Nanobody design against a DUF4157 domain-containing protein from Burkholderiaceae

Target sequence: MKIRIHSIWRVVPVPVIVVRRLPGRVVGISLGPLVLVRHGYHDDWPTLVHELEHCKQFWRGGAVIHLVRYLADPKYRLRTEIEAYRAELAACPPAERKGRLYDSADALAFGYGLGVDARACRRLLRVPG

Starting nanobody, numbered sequentially along the chain: QVQLQESGGGLVQAGGSLRLSCAASGTIFSIRTAGWYRQAPGKERELVASITPDGSTNYADSVKGRFTISRDNAKNTVYLQMNSLKPEDTAVYYCAVALSFPFSKNPRPEYWGQGTQVTVSS

Predicted structure:
Amino acid sequence: MKIRIHSIWRVVPVPVIVVRRLPGRVVGISLGPLVLVRHGYHDDWPTLVHELEHCKQFWRGGAVIHLVRYLADPKYRLRTEIEAYRAELAACPPAERKGRLYDSADALAFGYGLGVDARACRRLLRVPG
Amino acid sequence: QVQLQESGGGLVQAGGSLRLSCAASGTIFSIRTAGWYRQAPGKERELVASITPDGSTNYADSVKGRFTISRDNAKNTVYLQMNSLKPEDTAVYYCAVALSFPFSKNPRPEYWGQGTQVTVSS
Repeated sequence: MKIRIHSIWRVVPVPVIVVRRLPGRVVGISLGPLVLVRHGYHDDWPTLVHELEHCKQFWRGGAVIHLVRYLADPKYRLRTEIEAYRAELAACPPAERKGRLYDSADALAFGYGLGVDARACRRLLRVPG
Repeated sequence: QVQLQESGGGLVQAGGSLRLSCAASGTIFSIRTAGWYRQAPGKERELVASITPDGSTNYADSVKGRFTISRDNAKNTVYLQMNSLKPEDTAVYYCAVALSFPFSKNPRPEYWGQGTQVTVSS
């Protein structure tokens, strides 16, 4: 287990805890003000940016209030995940962006129960930087 | 170890129905999102439907209203009821599962079935 410190808004520290295992194929989890990331993905900057965006959302959304809204309100959950995936894609090298867009859209459609299919998700994530 | 066994595929006339089943071995199915993908020859694999552990569903627009996904956690099984089948529904259908958490990121489904052929004749 390693701990690295990243920043959001250039000044707010975010502990990033590098772990050997996360359940299933989960590569990262944001736990409010901190991040768990699977070893092997801790040097994948777009993945870190995704999780750091959730940390920003935690503070902007009122900490506990944000967490409750995320769990209780599917529209809020969709918006927050779209924001995180968009941030990830913007941080992605151009050569990898199309593949990552398709993978992100598929994950968003498959795993969150939000009633938006993969094609719609690709349109939602395809925002010019 | 999770293993996925699909069944229920076959040949059917347009307008007909089929019910696909995917039996998962192991006790961890109940905490995983399950779903069906399909891939027609020369086309990319696409998500058809998914269902979360709490029962929330998602469907591709092309199958909405015709297909129904359901799960039976006691039997570790996910189903796809396919009604009003069209020739364009012809594909190999794959069962897939993934563990999902709030605030998490997954790169792809964890486990895939072998696939079952569905052929819809006109």

All structures and binding effects described here come from computation, not measurement.

Step 1. Owing to L99I and E110G, the predicted complex weakens greatly. In the starting design's CDR3, Leu99 rests on target Pro23, while Glu110 lies against target Gly24 and Arg25 and hydrogen-bonds to that arginine through its backbone. The variant cannot be placed reliably, so the responsible edit is unknown. The start remains the current lead.

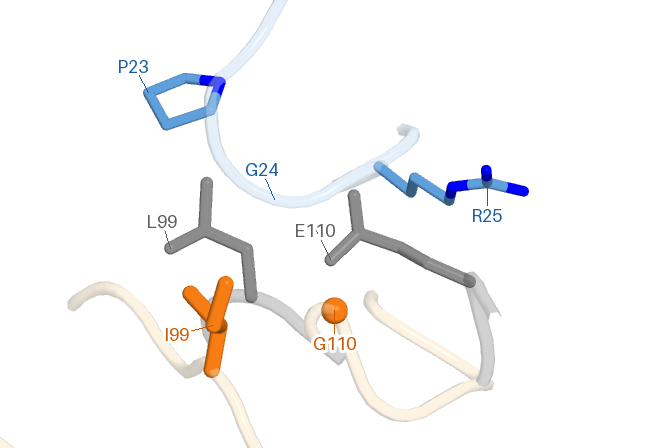
L99I and E110G beside target Pro23, Gly24 and Arg25, with old side chains gray, new ones orange and target residues blue. Throughout, dashed lines are the polar contacts of just the one model drawn; the description keeps to bonds found in a majority of the models.

Step 2. Given N106S, the model expects diminished binding. Asn106 in CDR3 only brushes target Arg25, Val26 and Ala107, and serine is just as peripheral, grazing Tyr85 and Ala107. Binder Phe101 also loses target Val26, so the cost may come indirectly, through the shape of the loop. The edit is dropped.

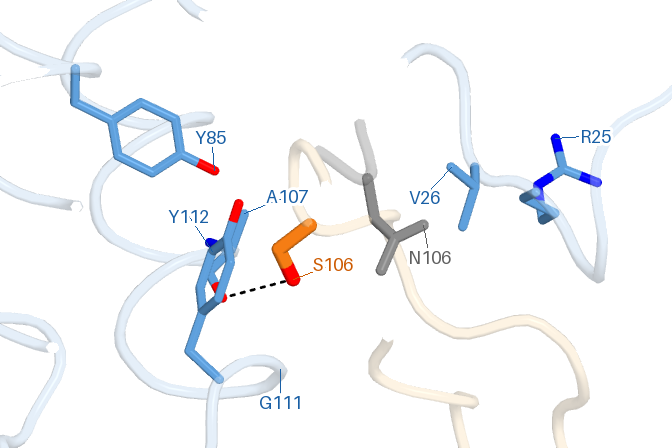
N106S with target Arg25, Val26, Tyr85, Ala107, Gly111 and Tyr112.

Step 3. Once A98M and S104Y are made in CDR3, predicted binding falls far below that of the current lead. Binder Ala98 had skimmed target Phe110, and Ser104 had sat against target Val26 and Ile29, its backbone bonded to Tyr112. No dependable pose emerges. Both replacements add bulk, so crowding at either site is plausible, and neither is kept.

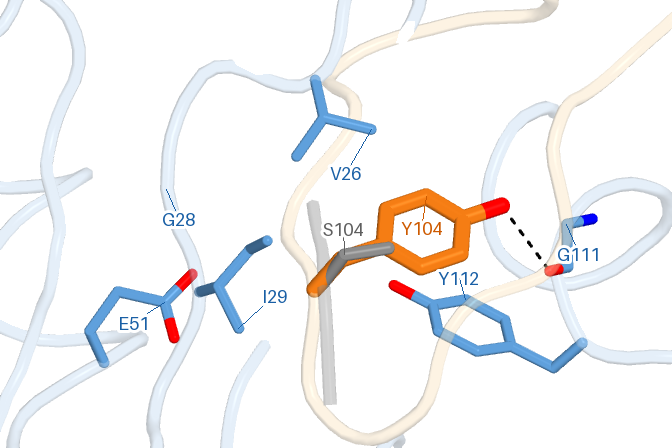
S104Y among target Val26, Gly28, Ile29 and Tyr112.

Step 4. Compared with the current lead, S104A with E110D is predicted to bind about equally. Binder Ala104 keeps target Val26 and the backbone bond to Tyr112, but leaves Ile29. The shorter Asp110 stays negative beside target Arg25, though it gives up Gly24 and the backbone bond. These conservative edits seem tolerated together, but are not adopted.

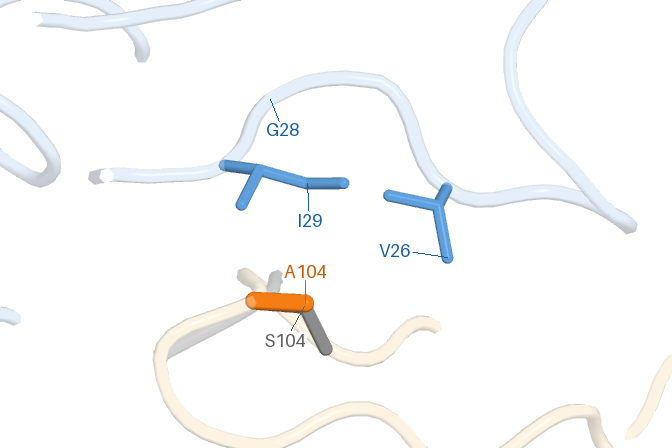
S104A beside target Val26, Gly28 and Ile29.

Step 5. With S100Y in place, the target is predicted to be engaged about as well as before. Ser100 in CDR3 hardly reaches target Gly111, whereas tyrosine lies against Gly111 and Tyr112. Binder Phe103 gains target Leu71, but Phe101 loses Val26 and Pro102 loses Tyr70. Gains and losses may cancel, and the current lead stands.

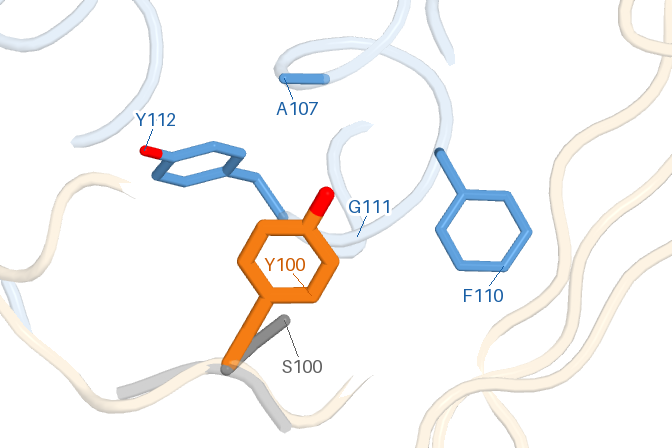
S100Y near target Ala107, Phe110, Gly111 and Tyr112.

Step 6. Following S100T and F101L, predicted binding is enhanced. Threonine's extra methyl group may explain why binder position 100 now rests on target Gly111. Leu101 covers target Pro23 and Val26 as phenylalanine did, so this hydrophobic patch seems not to need a ring. Binder Phe103 gains target Leu71, while Pro102 loses Tyr70. Neither edit can be credited alone, and the pair becomes the current lead.

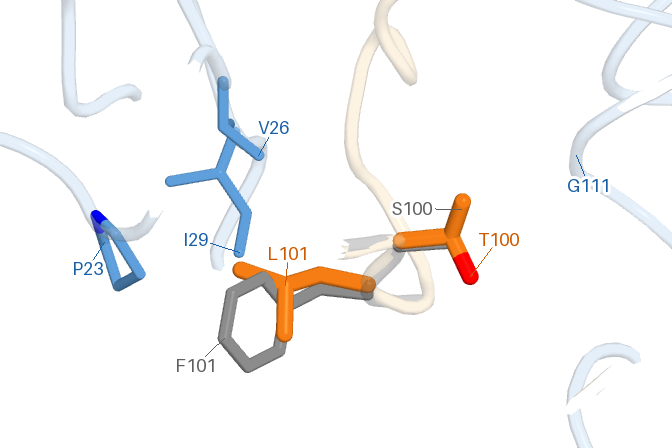
F101L and S100T with target Pro23, Val26, Ile29 and Gly111.

Step 7. Owing to N106S, tried again on the new background, the predicted complex strengthens. Binder Asn106 had been lying against target Tyr112 and bonding to it through the backbone, while serine makes only glancing contacts. Binder Thr52 now meets Tyr112, Pro102 regains Tyr70 and Phe103 gains packing on Ser30, although other contacts lapse. The reversal from step 2 suggests that the effect depends on the neighbouring residues at 100 and 101. Ser106 is carried forward.

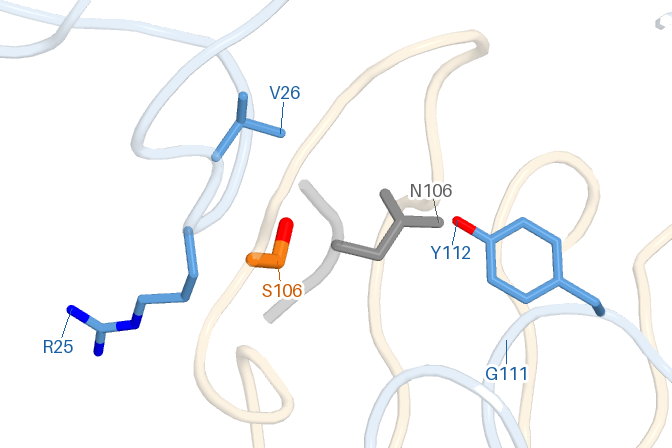
N106S with target Arg25, Val26, Gly111 and Tyr112.

Step 8. Given Y59L and P107S, the model expects essentially unaltered binding. Position 59 in CDR2 only grazes target Asp117 with either side chain. In CDR3, Ser107 trades proline's packing on target Val27 for hydrogen bonds to Arg25, one of them between backbones. The exchange appears roughly even, and neither edit is retained.

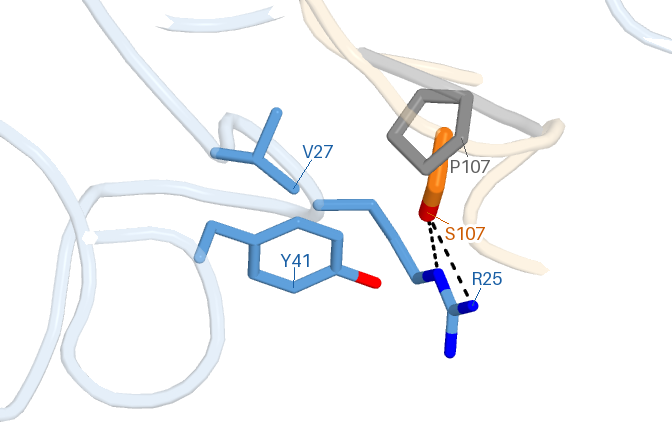
P107S near target Arg25, Val27 and Tyr41.

Step 9. Once S104D and E110Y are introduced, binding is expected to drop far below that of the current lead. Binder Ser104 had rested on target Val26 and Ile29, and Glu110 on Gly24 and Arg25. The new pose is too uncertain to read. Aspartate brings charge to a hydrophobic spot, and tyrosine removes a charge that complements Arg25, so either could be harmful. Both are discarded.

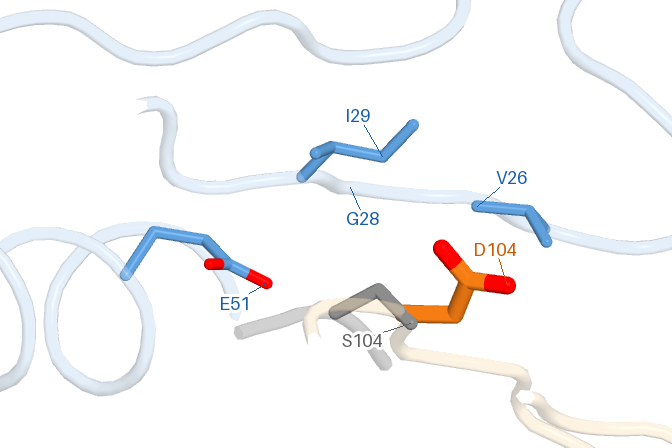
S104D with target Val26, Gly28, Ile29 and Glu51.

Step 10. Against the current lead, F103S is predicted to bind worse. Phe103 in CDR3 fills a pocket formed by target Ser30, His54, His66, Leu67 and Tyr70. Serine preserves the backbone bonds to Ser30 and Tyr70 but packs only against His54, and binder Lys105 loses its backbone bond to target Glu51. Serine is probably too short for the pocket, so Phe103 stays.

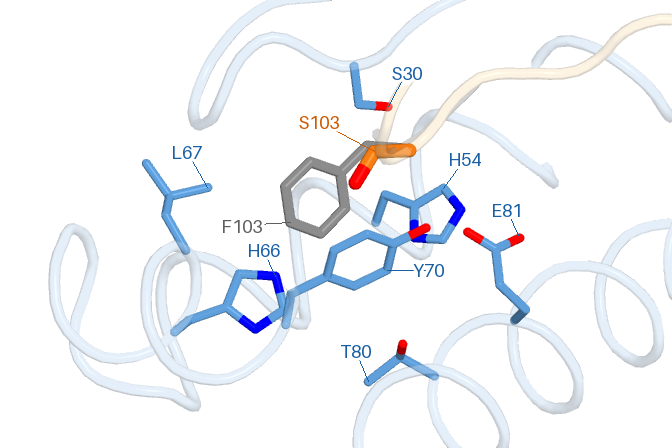
F103S among target Ser30, His54, His66, Leu67 and Tyr70.

Step 11. With E110Y alone in place, the target is predicted to be engaged far worse. Binder Tyr110 gives up glutamate's packing on target Gly24 and Arg25, bonds to Arg25 through its backbone, and contacts target Asp106. Framework Tyr37 loses its hydrogen bond and packing with that aspartate, and framework Leu47 loses target Ala109, suggesting that the nanobody shifts. This rejected edit could account for step 9 without S104D.

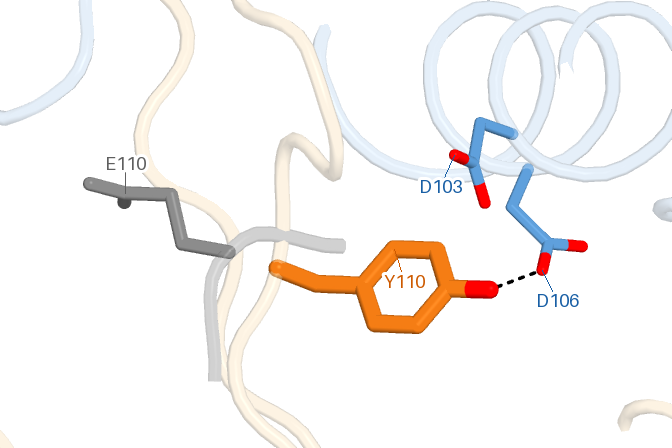
E110Y near target Asp103 and Asp106, with the old binder laid onto the new pose.

Step 12. Following N58W and P107Y, predicted binding is sharply reduced. Asn58 in CDR2 hydrogen-bonds to the target backbone at Ala109, Gly115 and Val116. Tryptophan covers more of that loop but keeps only the Val116 bond. Binder Tyr107 leaves target Val27 and bonds to Glu88 and Arg100, while framework Tyr37 again loses target Asp106. Either large ring may displace the nanobody, and neither is kept.

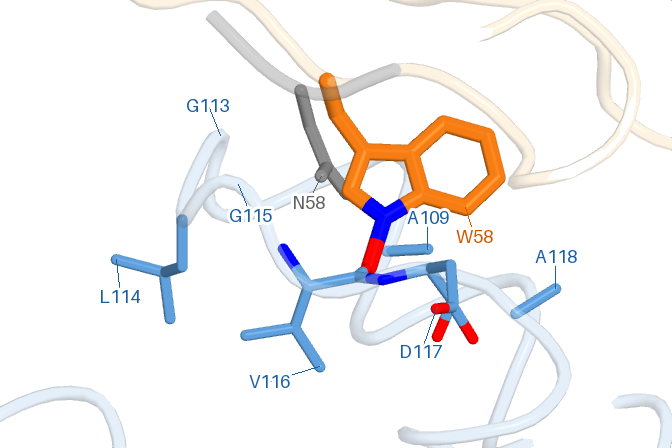
N58W along target Ala109 and the loop from Gly113 to Ala118.

Step 13. Owing to S104A and R108G, the predicted complex strengthens. Binder Ala104 rests on target Val26 and Ile29 as serine did. Gly108, also in CDR3, removes a positive charge close to target Arg25. Binder Pro107 now meets Arg25 and Thr100 bonds to the target's Gly111 backbone, though Leu101 loses Val26. Relief of repulsion is a plausible cause, but R108G is never tested alone. Both edits enter the current lead.

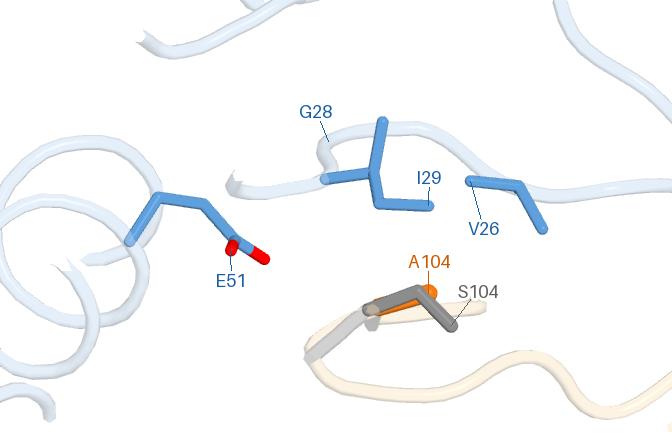
S104A with target Val26, Gly28, Ile29 and Glu51.

Step 14. Given L99F, the model expects diminished binding. Phenylalanine touches target Pro23 just as leucine does, but binder Thr100 loses its bond and packing with target Gly111, and Thr52 loses Tyr112. The larger ring may push its neighbour out of place for no gain of its own. Leu99 is retained.

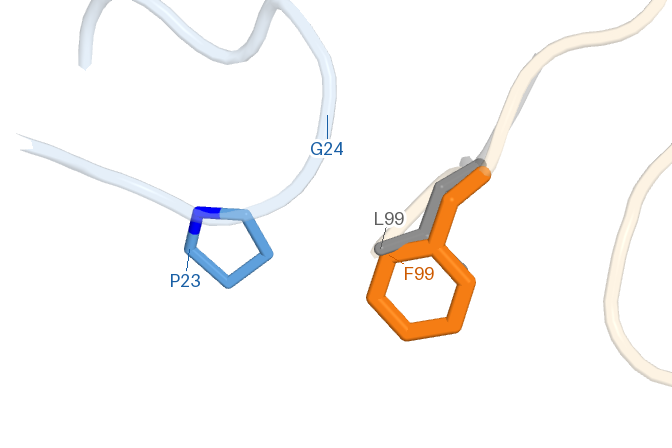
L99F beside target Pro23 and Gly24.

Step 15. Once F103E is made, binding is expected to stay about level with the current lead. Glutamate gives up packing on target Ser30, Leu67 and Thr80, but keeps the backbone bonds, still lies against His54, His66 and Tyr70, and hydrogen-bonds to both histidines. Unlike serine, it seems long enough to replace hydrophobic contact with polar bonds. With no clear gain, Phe103 stays.

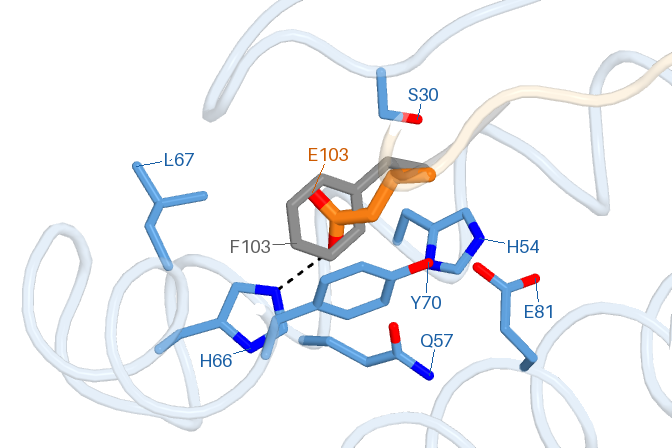
F103E among target Ser30, His54, His66, Leu67 and Tyr70.

Step 16. Relative to the current lead, K105G is predicted to bind far worse. Lys105 in CDR3 pairs its backbone with target Val27 and Gly28, runs past Thr47 and His50, and forms a salt bridge with Glu88. The glycine variant yields no trustworthy pose. Losing the side chain and loosening the backbone probably removes an anchor for the loop, and the edit is rejected.

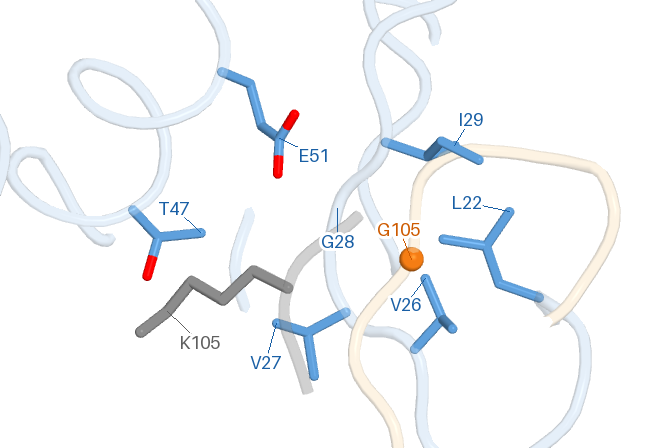
K105G near target Val27, Gly28, Thr47 and Glu51, with the variant laid onto the earlier design's pose.

The best design is that of step 13, carrying S100T, F101L, S104A, N106S and R108G. It is predicted to bind far better than the start, with a confidently modelled interface.

Final sequence: QVQLQESGGGLVQAGGSLRLSCAASGTIFSIRTAGWYRQAPGKERELVASITPDGSTNYADSVKGRFTISRDNAKNTVYLQMNSLKPEDTAVYYCAVALTLPFAKSPGPEYWGQGTQVTVSS

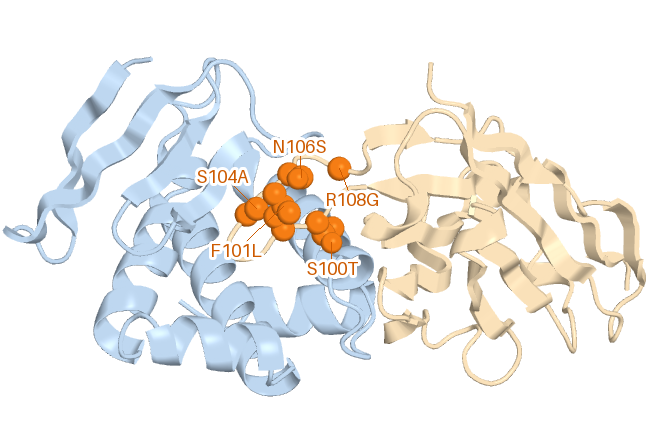
The whole final complex, with the target pale blue, the binder pale orange and side chains that differ from the start as orange spheres.

The predictions favor a CDR3 whose backbone pairs with the target strand from Val27 to Ser30. Binder Lys105 appears central, reaching target Glu88. Position 103 needs a side chain long enough to engage the pocket at target His54, His66 and Tyr70, either phenylalanine or glutamate. Around these anchors, the favored residues are modest in size: leucines at 99 and 101 on target Pro23, threonine at 100 on Gly111, and alanine or serine at 104 against Val26 and Ile29. Near target Arg25, the best design has an acidic residue at 110 and no positive charge at 108. Ser106 helps only in the background containing Thr100 and Leu101.

Outside CDR3, the modelled interface rests on binder Thr33, Tyr37, Leu47 and Ser50 around target Phe110, on Tyr37 bonding to target Asp106, and on Asn58 bonding to the target backbone. The predictions argue against glycine at 105, serine at 103, phenylalanine at 99 and tyrosine at 110. Large rings at 58, 104 and 107, and aspartate at 104, are also suspect, though each fares poorly only as part of a pair.